Mutations in an antibody Fv against a Cyanophyceae coiled-coil protein

The target was a coiled coil domain-containing protein from Cyanophyceae, possibly a single domain of it: MANQLNKTLEQNAENQKRYKEKVKAQIDKIDARIDEFRAKVDQAEADGKLKYQNMLEELTAKRDAAQQKFDELQNASESAWDDLQKGFESAWQELDQSFQKAVNNF

The starting Fv, numbered sequentially along each chain, was: VH: EVQLVESGGGLVKPGGSLKLSCAASGFDDDFAYMSWVRQSPEKRLEWVATIGQFGSISYYPDSVKGRFTISRDNAKNTLYLQMSSLRSDDTAIYYCTRLVFTLPFFEYWGQGTILTVSS VL: DIVVTQSPKFMSTSAGDRVSITCKARQDISKFLNWYQQKPGQSPKLLIYRATSRHTGVPDRFTGSGSGTDFTLTISSVQSEDVADYFCQQGLGYPLTFGAGTKLELK

In silico complex, binder last:
């Protein structure tokens, strides 16, 4: 009984570690693309620049919100993991929507 | 190493429905955006659906929007495409693909499964 | 929709020759242009992403170049295994769209 419980806890910890690593990698890819969008805003003509700045601000805010939820998840206790994971995935959905809007307009 | 294996293709009459499956394995990152891309008999390639890694976000071109539904079961590493209101111009090879969503490009492709829509 | 146009549609060449395939976008797509190879009876495979980056395992003889609206895939010394259809695909905006393809044959 105790040995099987310990094996289950080790598997949960490993699954959570893989989840965190994969999320980190995807946030890093979004950050790289945000840097490219920012460079395009800096070079934009005046009459289009405000639109691009507003889209970049929205994207950055959603990215920061997802990062904050991810930071909470990285420090989660076992009992808090499921609820924090749901909160993170909701924030990711908003980030993805904002990112796809940016891809289509930059 | 990376494998994407499609199944479920066949012959369907116009107006019919069919569900495609794609079994995924061998990824270093099982956590990926996935897509369906089709190739017509004239060899034209067309993107037809994308789904995010959590399965909650999906998007489609106008040509299939409202008729096709992409879904995934991450526990089974399986991607699906439910197709309805099929038309003769949906006849194609349907490829399951892994999408690098930030750039975007289709990194890995399955062997394809054939859908024929004919009277 | 962002249209990309490939030329030529067909190309017949000799082994060892240098060949170029062009892809022209209707609008500035920066470097968001990708190239795929489809050998007879096979599915497409990624060759080049982001205009110039080779995917893992792609030989050095394949070179992508260009930015903005004009992009080129160059094969510096064609080999017999390079007989295939080649497709470009723009990745700037949805819907993601492909060129019509270029068929490469050997004489």
């Amino acid at each position: 009984m105790a040995n099987q419980l310990n094996k289950t806890l080790e598997q949960n910890a490993e699954n959570q570690k893989r989840y965190k690593e994969k999320v980190k990698a995807q946030i890093d890819k979004i950050d790289a693309r945000i840097d490219e969008f920012r460079a395009k805003v800096d070079q934009a003509e005046a009459d289009g620049k405000l639109k691009y700045q507003n889209m970049l601000e929205e994207l950055t805010a959603k990215r920061d919100a997802a990062q904050q939820k991810f930071d909470e998840l990285q420090n989660a206790s076992e009992s808090a993991w499921d609820d924090l994971q749901k909160g993170f995935e909701s924030a990711w959905q908003e980030l993805d929507q904002s990112f796809q809007k940016a891809v289509n307009n930059f | 190493e990376v494998q994407l294996v499609e199944s479920g293709g066949g012959l369907v009459k116009p107006g019919g429905s069919l569900k495609l499956s794609c079994a995924a394995s061998g990824f270093d990152d099982d956590f990926a955006y996935m897509s369906w891309v089709r190739q017509s008999p004239e060899k034209r390639l067309e993107w037809v659906a994308t789904i995010g890694q959590f399965g909650s976000i999906s998007y489609y071109p106008d040509s299939v929007k409202g008729r096709f539904t992409i879904s995934r079961d991450n526990a089974k590493n399986t991607l699906y495409l439910q197709m309805s209101s099929l038309r003769s111009d949906d006849t194609a090879i349907y490829y399951c693909t892994r999408l690098v969503f930030t750039l975007p490009f289709f990194e890995y492709w399955g062997q394809g499964t054939i859908l024929t829509v004919s009277s | 929709d962002i249209v990309v146009t490939q030329s030529p549609k067909f190309m017949s060449t000799s082994a060892g020759d240098r060949v170029s395939i062009t892809c022209k976008a209707r609008q500035d797509i920066s470097k968001f242009l990708n190239w795929y190879q489809q050998k007879p009876g096979q599915s497409p495979k990624l060759l080049i992403y982001r205009a110039t980056s080779r995917h893992t395992g792609v030989p050095d003889r394949f070179t992508g170049s260009g930015s903005g609206t004009d992009f080129t895939l160059t094969i510096s010394s064609v080999q017999s295994e390079d007989v295939a259809d080649y497709f470009c695909q723009q990745g700037l905006g949805y819907p993601l769209t492909f060129g019509a393809g270029t068929k490469l044959e050997l004489k």

Nothing was measured in a laboratory, and every structure and outcome is a computed prediction.

Variant 1. Heavy T102E, in CDR-H3, seemed not to matter for predicted binding. Like the threonine, the glutamate lay against target K29 and F99 and hydrogen-bonded to target R33 through its backbone. It formed no salt bridge with either basic neighbour, which may explain why the charge added nothing. The starting design remained the incumbent.

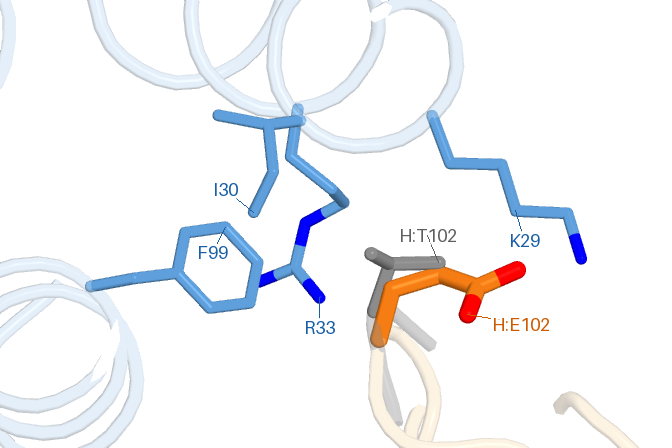
Heavy T102E beside target K29, I30, R33 and F99, with the old side chain in gray, the new one in orange and target residues in blue. Here and below, any dashes link polar atoms that lie close in one sampled model; the text counts only contacts that most of the models share.

Variant 2. Following heavy F101E, in CDR-H3, predicted binding was greatly reduced. The phenylalanine had rested against target Q26, I30, W92 and F99, whereas the mutant could not be placed reliably on the target. A carboxylate was probably a poor substitute for a ring on this largely nonpolar patch. F101 was retained.

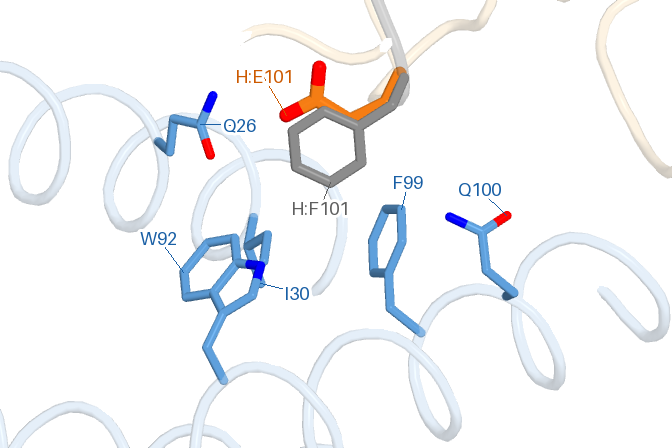
Heavy F101E, overlaid on the earlier design's pose, with target Q26, I30, W92, F99 and Q100.

Variant 3. Carrying light R50W, in CDR-L2, the binder was impaired in predicted binding relative to the incumbent. The arginine had formed a salt bridge with target E36, which tryptophan cannot do. No dependable complex emerged, so blaming the lost charge pair was an inference. The mutation was dropped.

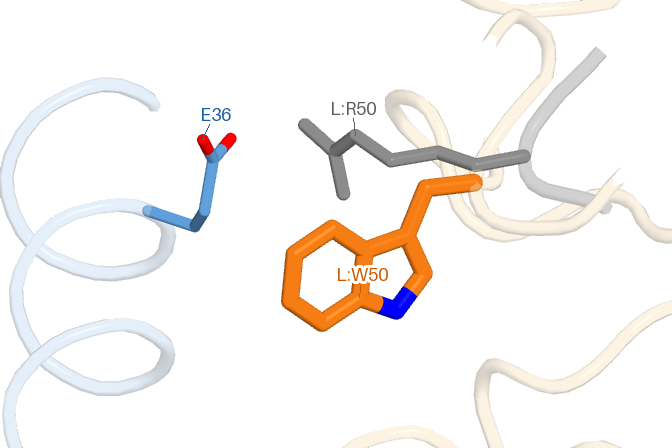
Light R50W beside target E36.

Variant 4. Heavy Y33R (CDR-H1) together with heavy T102V made the modelled interaction far weaker than the incumbent's. Y33 had hydrogen-bonded to target W92 and D96 while lying against D96, and T102 had touched target K29, R33 and F99. The variant's placement was uncertain, and the two effects could not be separated. Neither mutation was kept.

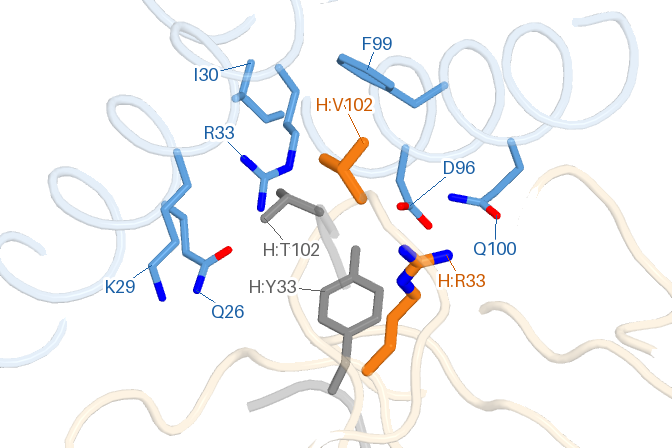
Heavy Y33R and T102V with target Q26, K29, I30, R33, D96, F99 and Q100.

Variant 5. The heavy S56N variant, altered in CDR-H2, was predicted to be a much stronger binder than the incumbent. Serine had only grazed target Q93. Asparagine settled against Q93, hydrogen-bonded to it through its own backbone, and made a further hydrogen bond to the backbone of target E89. The longer amide side chain apparently reached a partner that serine could not. This variant became the incumbent.

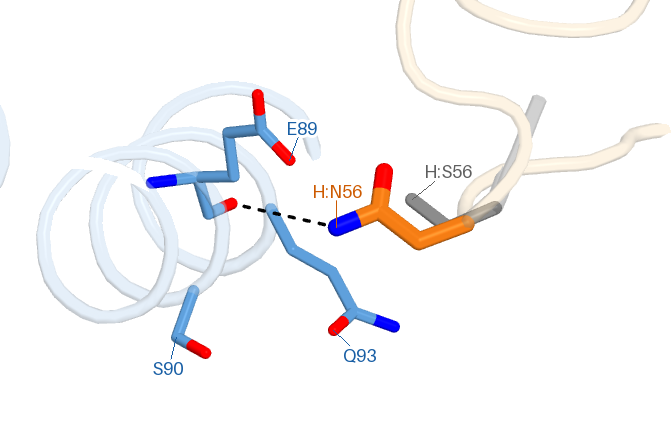
Heavy S56N with target E89, S90 and Q93.

Variant 6. With heavy T102E and light F32P (CDR-L1), the binder was expected to bind better. E102 kept its contacts with target K29 and R33, including the backbone hydrogen bond, but left I30 and F99. Proline gave up the phenylalanine's contact with target R33. Elsewhere, heavy D30 formed a salt bridge with target K22 and light L92 reached target V103, although light R50 came near the like-charged target R33. The gain may have been indirect. T102E alone had been neutral, but on a different background, so neither mutation could be credited. Both entered the incumbent.

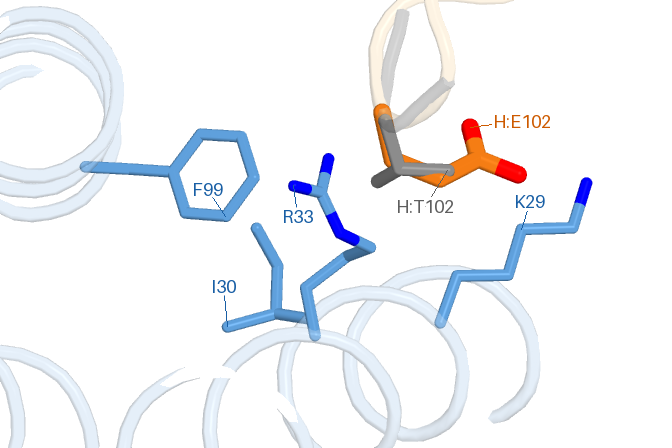
Heavy T102E with target K29, I30, R33 and F99.

Variant 7. Heavy I57V (CDR-H2) combined with light Y94W (CDR-L3) seemed to hurt predicted binding badly. The shorter valine kept target Q93 but no longer reached D96. Tryptophan hydrogen-bonded to target Q100, where tyrosine had packed, but lost the backbone hydrogen bond to target N104. Hydrogen bonds from heavy Y33, N56 and Y59 to target W92, Q93 and D96, respectively, also disappeared. These conservative changes appeared to loosen a shared network, and the pair was rejected.

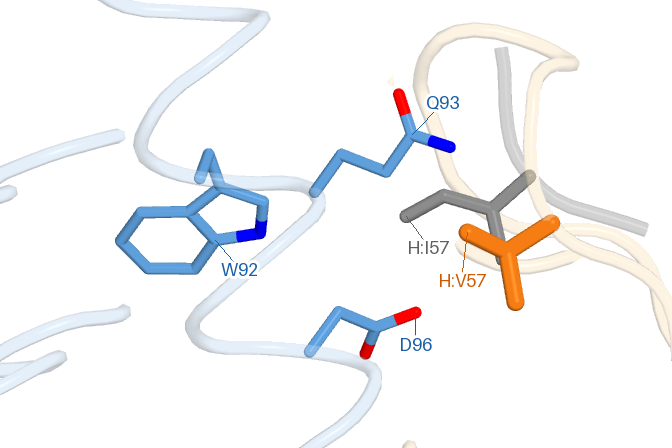
Heavy I57V with target W92, Q93 and D96.

Variant 8. Following heavy D29K (CDR-H1) and heavy N56F, computed binding was sharply reduced. D29 had touched target K22, whereas lysine made no lasting contact, and the neighbouring salt bridge from heavy D30 to K22 was lost. F56 lay against target E89 and Q93 without the asparagine's hydrogen bonds. Both charge repulsion and the lost polar bonds were plausible causes. The incumbent stood.

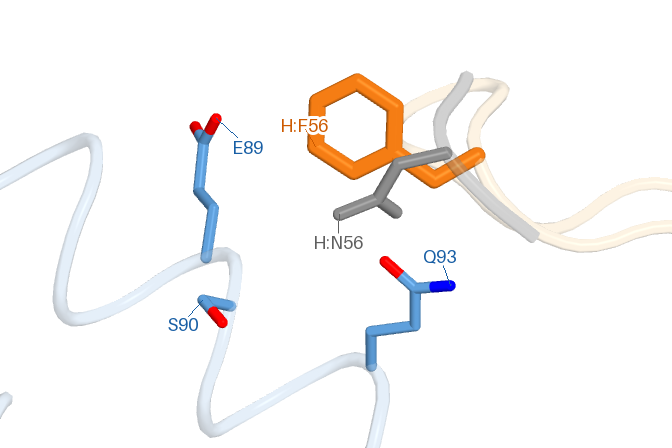
Heavy N56F with target E89, S90 and Q93.

Variant 9. Carrying heavy Y33R and heavy E102Y, the binder was severely impaired in predicted binding. Heavy R33 formed a salt bridge with target D96 and a hydrogen bond to Q100, but lacked the tyrosine's bond to W92. Y102 lay against target R33, F99 and V103 without the backbone hydrogen bond. The binder shifted on the target, and heavy Q53 and N56 lost their bonds to target Q26 and Q93. The new contacts apparently did not compensate for that displacement, and neither mutation was kept.

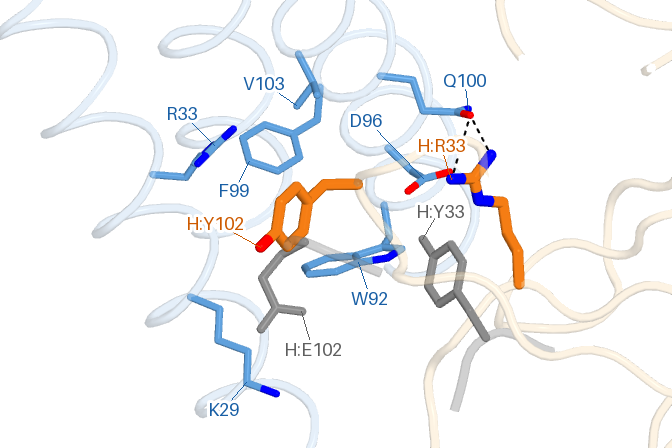
Heavy Y33R and E102Y with target K29, R33, W92, D96, F99, Q100 and V103.

Variant 10. Relative to the incumbent, heavy D29F made the predicted interaction stronger. The aspartate had touched target K22, but the phenylalanine had no persistent target contact, so direct packing did not explain the gain. Heavy D28 gained a salt bridge with target R18 and heavy F31 came to rest against R18, while heavy D30 lost its bridge to K22. A rearrangement of CDR-H1 toward R18 was a possible cause. D29F was carried into the new incumbent.

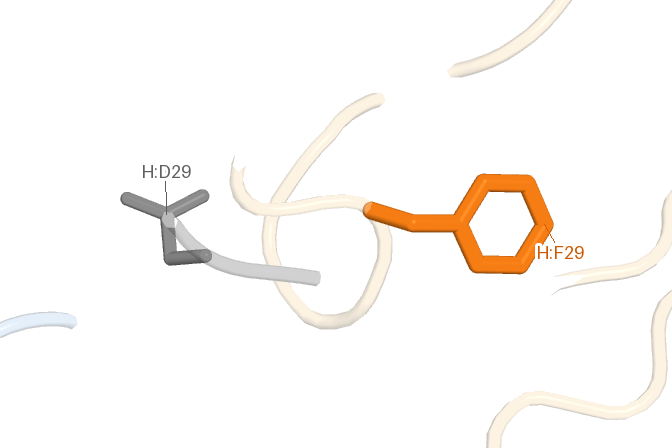
Heavy D29F, with the earlier binder overlaid on the new pose and no target residue near enough to be drawn.

Variant 11. The heavy N56A variant was modelled as a much weaker binder than the incumbent. Alanine still touched target Q93, but the hydrogen bonds to Q93 and the E89 backbone were gone. Taken with the serine and phenylalanine results, this suggested that the position depended on the amide's hydrogen bonding more than on simple contact. N56 was retained.

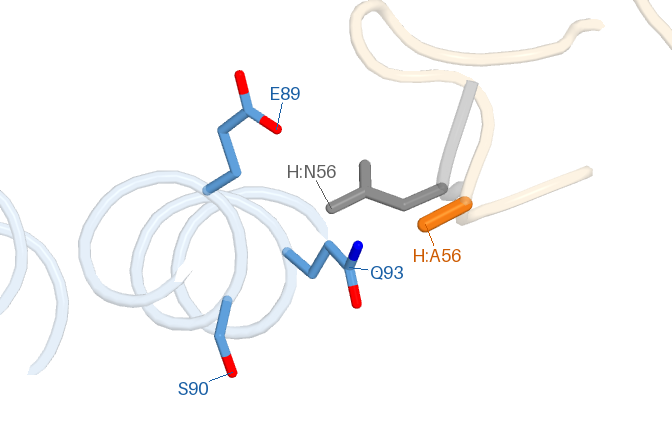
Heavy N56A with target E89, S90 and Q93.

Variant 12. With heavy F31Y (CDR-H1) and heavy N56S, the binder was expected to bind far worse. F31 had lain against target R18, Y19 and K22, with a backbone hydrogen bond to Q26. No trustworthy arrangement was obtained for the variant. Restoring serine presumably forfeited the gain of variant 5, which left the effect of the added tyrosine hydroxyl unknown. Both mutations were discarded.

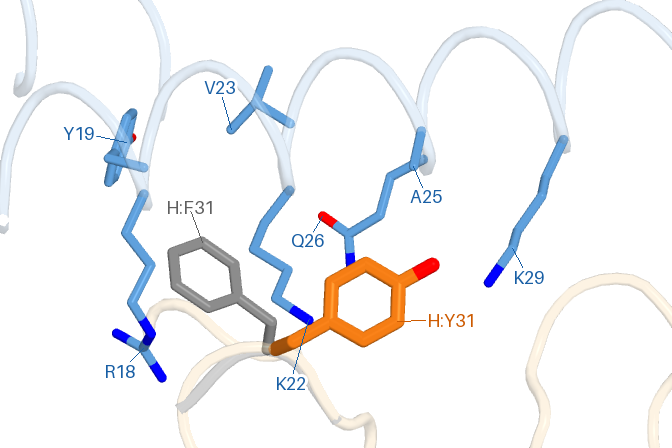
Heavy F31Y, overlaid on the earlier design's pose, with target R18, Y19, K22, V23, A25, Q26 and K29.

Variant 13. Heavy I57K and Y59K, both in CDR-H2, seemed very damaging to predicted binding. I57 had spanned target Q93, D96 and Q97, whereas K57 touched only Q93. Y59 had hydrogen-bonded to target D96 and lain against D96 and Q100, whereas K59 held no stable contact. Neither lysine paired with D96, and the binder moved, losing its CDR-H1 contacts with target R18. Flexible cations apparently could not replace the branched and aromatic side chains. The incumbent was unchanged.

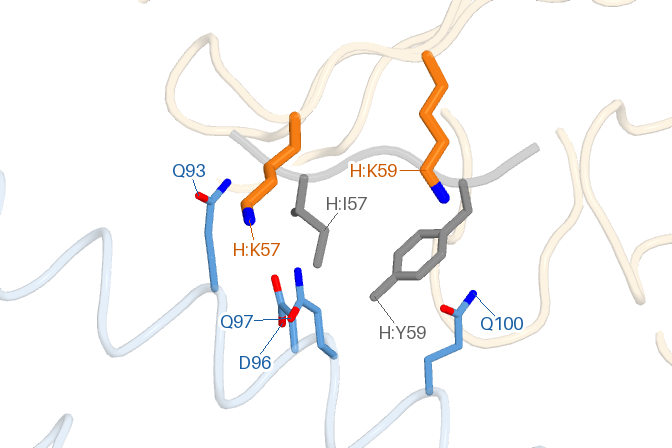
Heavy I57K and Y59K with target Q93, D96, Q97 and Q100.

Variant 14. Following heavy Y33Q, predicted binding was strongly reduced. The tyrosine had hydrogen-bonded to target W92 and D96, and without it the complex could not be modelled with confidence. Glutamine can also form hydrogen bonds, so the ring's reach and rigidity probably mattered as well. The mutation was rejected.

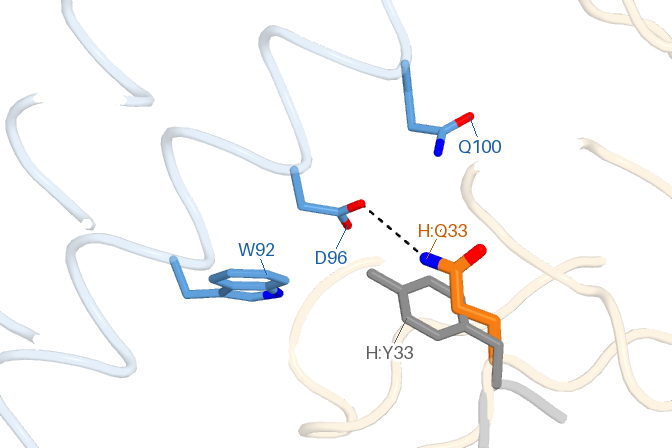
Heavy Y33Q with target W92, D96 and Q100.

Variant 15. Carrying heavy Y33G, the binder was heavily impaired in computed binding. Glycine removed the side chain that had engaged target W92 and D96, and again no reliable placement resulted. Together with the glutamine and arginine variants, this pointed to a need for tyrosine's combination of ring and hydroxyl. Y33 stayed.

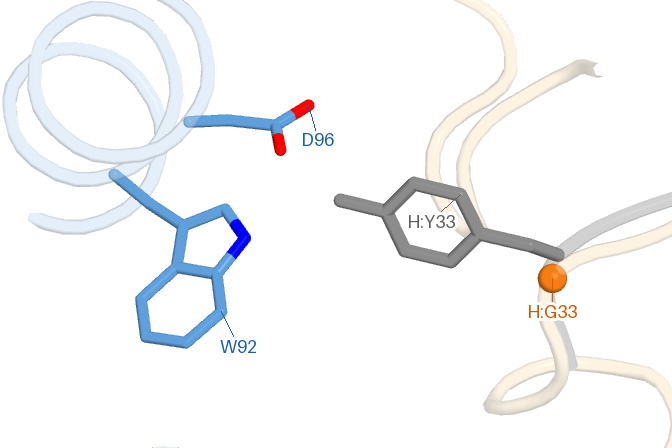
Heavy Y33G with target W92 and D96.

Variant 16. Heavy Q53W and F54L, both in CDR-H2, made the predicted interaction weaker than the incumbent's. W53 exchanged a hydrogen bond to target Q26 for packing against Y19, V23, Q26, F88 and W92. L54 kept target E89 and W92 but lost Y19 and F88, and heavy F101 lost target Q26 and W92. The tryptophan may have taken over surface that its neighbours already covered, although the mutations were not tested separately. Neither was kept.

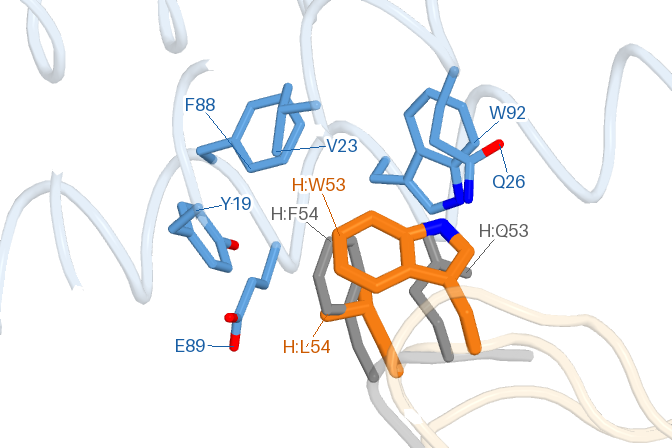
Heavy Q53W and F54L with target Y19, V23, Q26, F88, E89 and W92.

Variant 17. The heavy F54W variant was about the same as the incumbent in predicted binding. Tryptophan preserved the contacts with target Y19, F88, E89 and W92 and added V23, while heavy I57 lost target Q97. The site apparently accepted a larger ring without benefiting from it. F54 was retained.

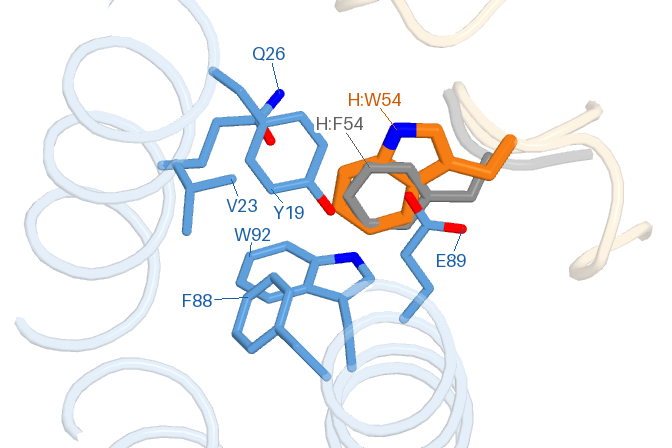
Heavy F54W with target Y19, V23, Q26, F88, E89 and W92.

The best design overall was variant 10, which carried heavy D29F, S56N and T102E and light F32P. It had a confidently modelled interface and was predicted to bind far better than the starting Fv.

Its sequence was: VH: EVQLVESGGGLVKPGGSLKLSCAASGFDFDFAYMSWVRQSPEKRLEWVATIGQFGNISYYPDSVKGRFTISRDNAKNTLYLQMSSLRSDDTAIYYCTRLVFELPFFEYWGQGTILTVSS VL: DIVVTQSPKFMSTSAGDRVSITCKARQDISKPLNWYQQKPGQSPKLLIYRATSRHTGVPDRFTGSGSGTDFTLTISSVQSEDVADYFCQQGLGYPLTFGAGTKLELK

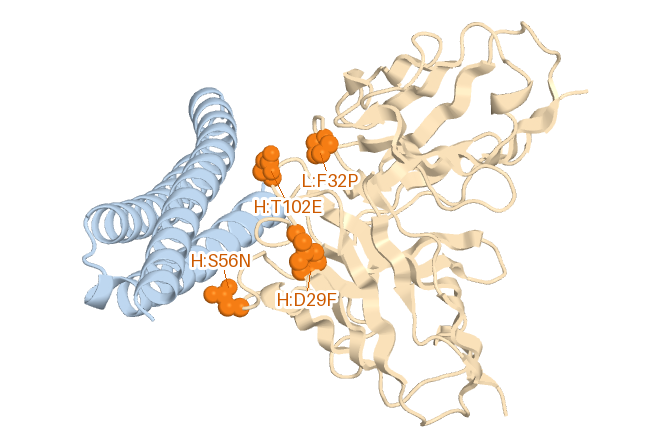
The whole final complex, with the target in pale blue, the binder in pale orange and the side chains that differ from the start as orange spheres.

On this helical target, the predictions favored a core of aromatic side chains and well-placed hydrogen bonds around target W92. They favored tyrosine at heavy 33 for target W92 and D96, phenylalanine at heavy 101 for Q26 and W92, and asparagine at heavy 56 for Q93 and the E89 backbone. Phenylalanine or tryptophan suited heavy 54, facing target Y19, F88 and W92. Heavy F31, Q53, I57 and Y59 and light Y94 completed the interface and were best left in place, although they were changed only in paired mutations.

At the edges, the preferred design matched charges, with light R50 opposite target E36 and heavy D28 and D30 opposite the basic patch at target R18 and K22. Heavy 102 accepted threonine or glutamate, both of which kept the backbone hydrogen bond to target R33. Phenylalanine at heavy 29 was favored, apparently indirectly, as was proline at light 32 when paired with heavy E102.

The predictions argued against an acidic residue at heavy 101, replacing heavy Y33 or N56, and removing the charge of light R50. They also disfavored the variants that put new cations near target D96, and gave no advantage to larger rings that merely added contact.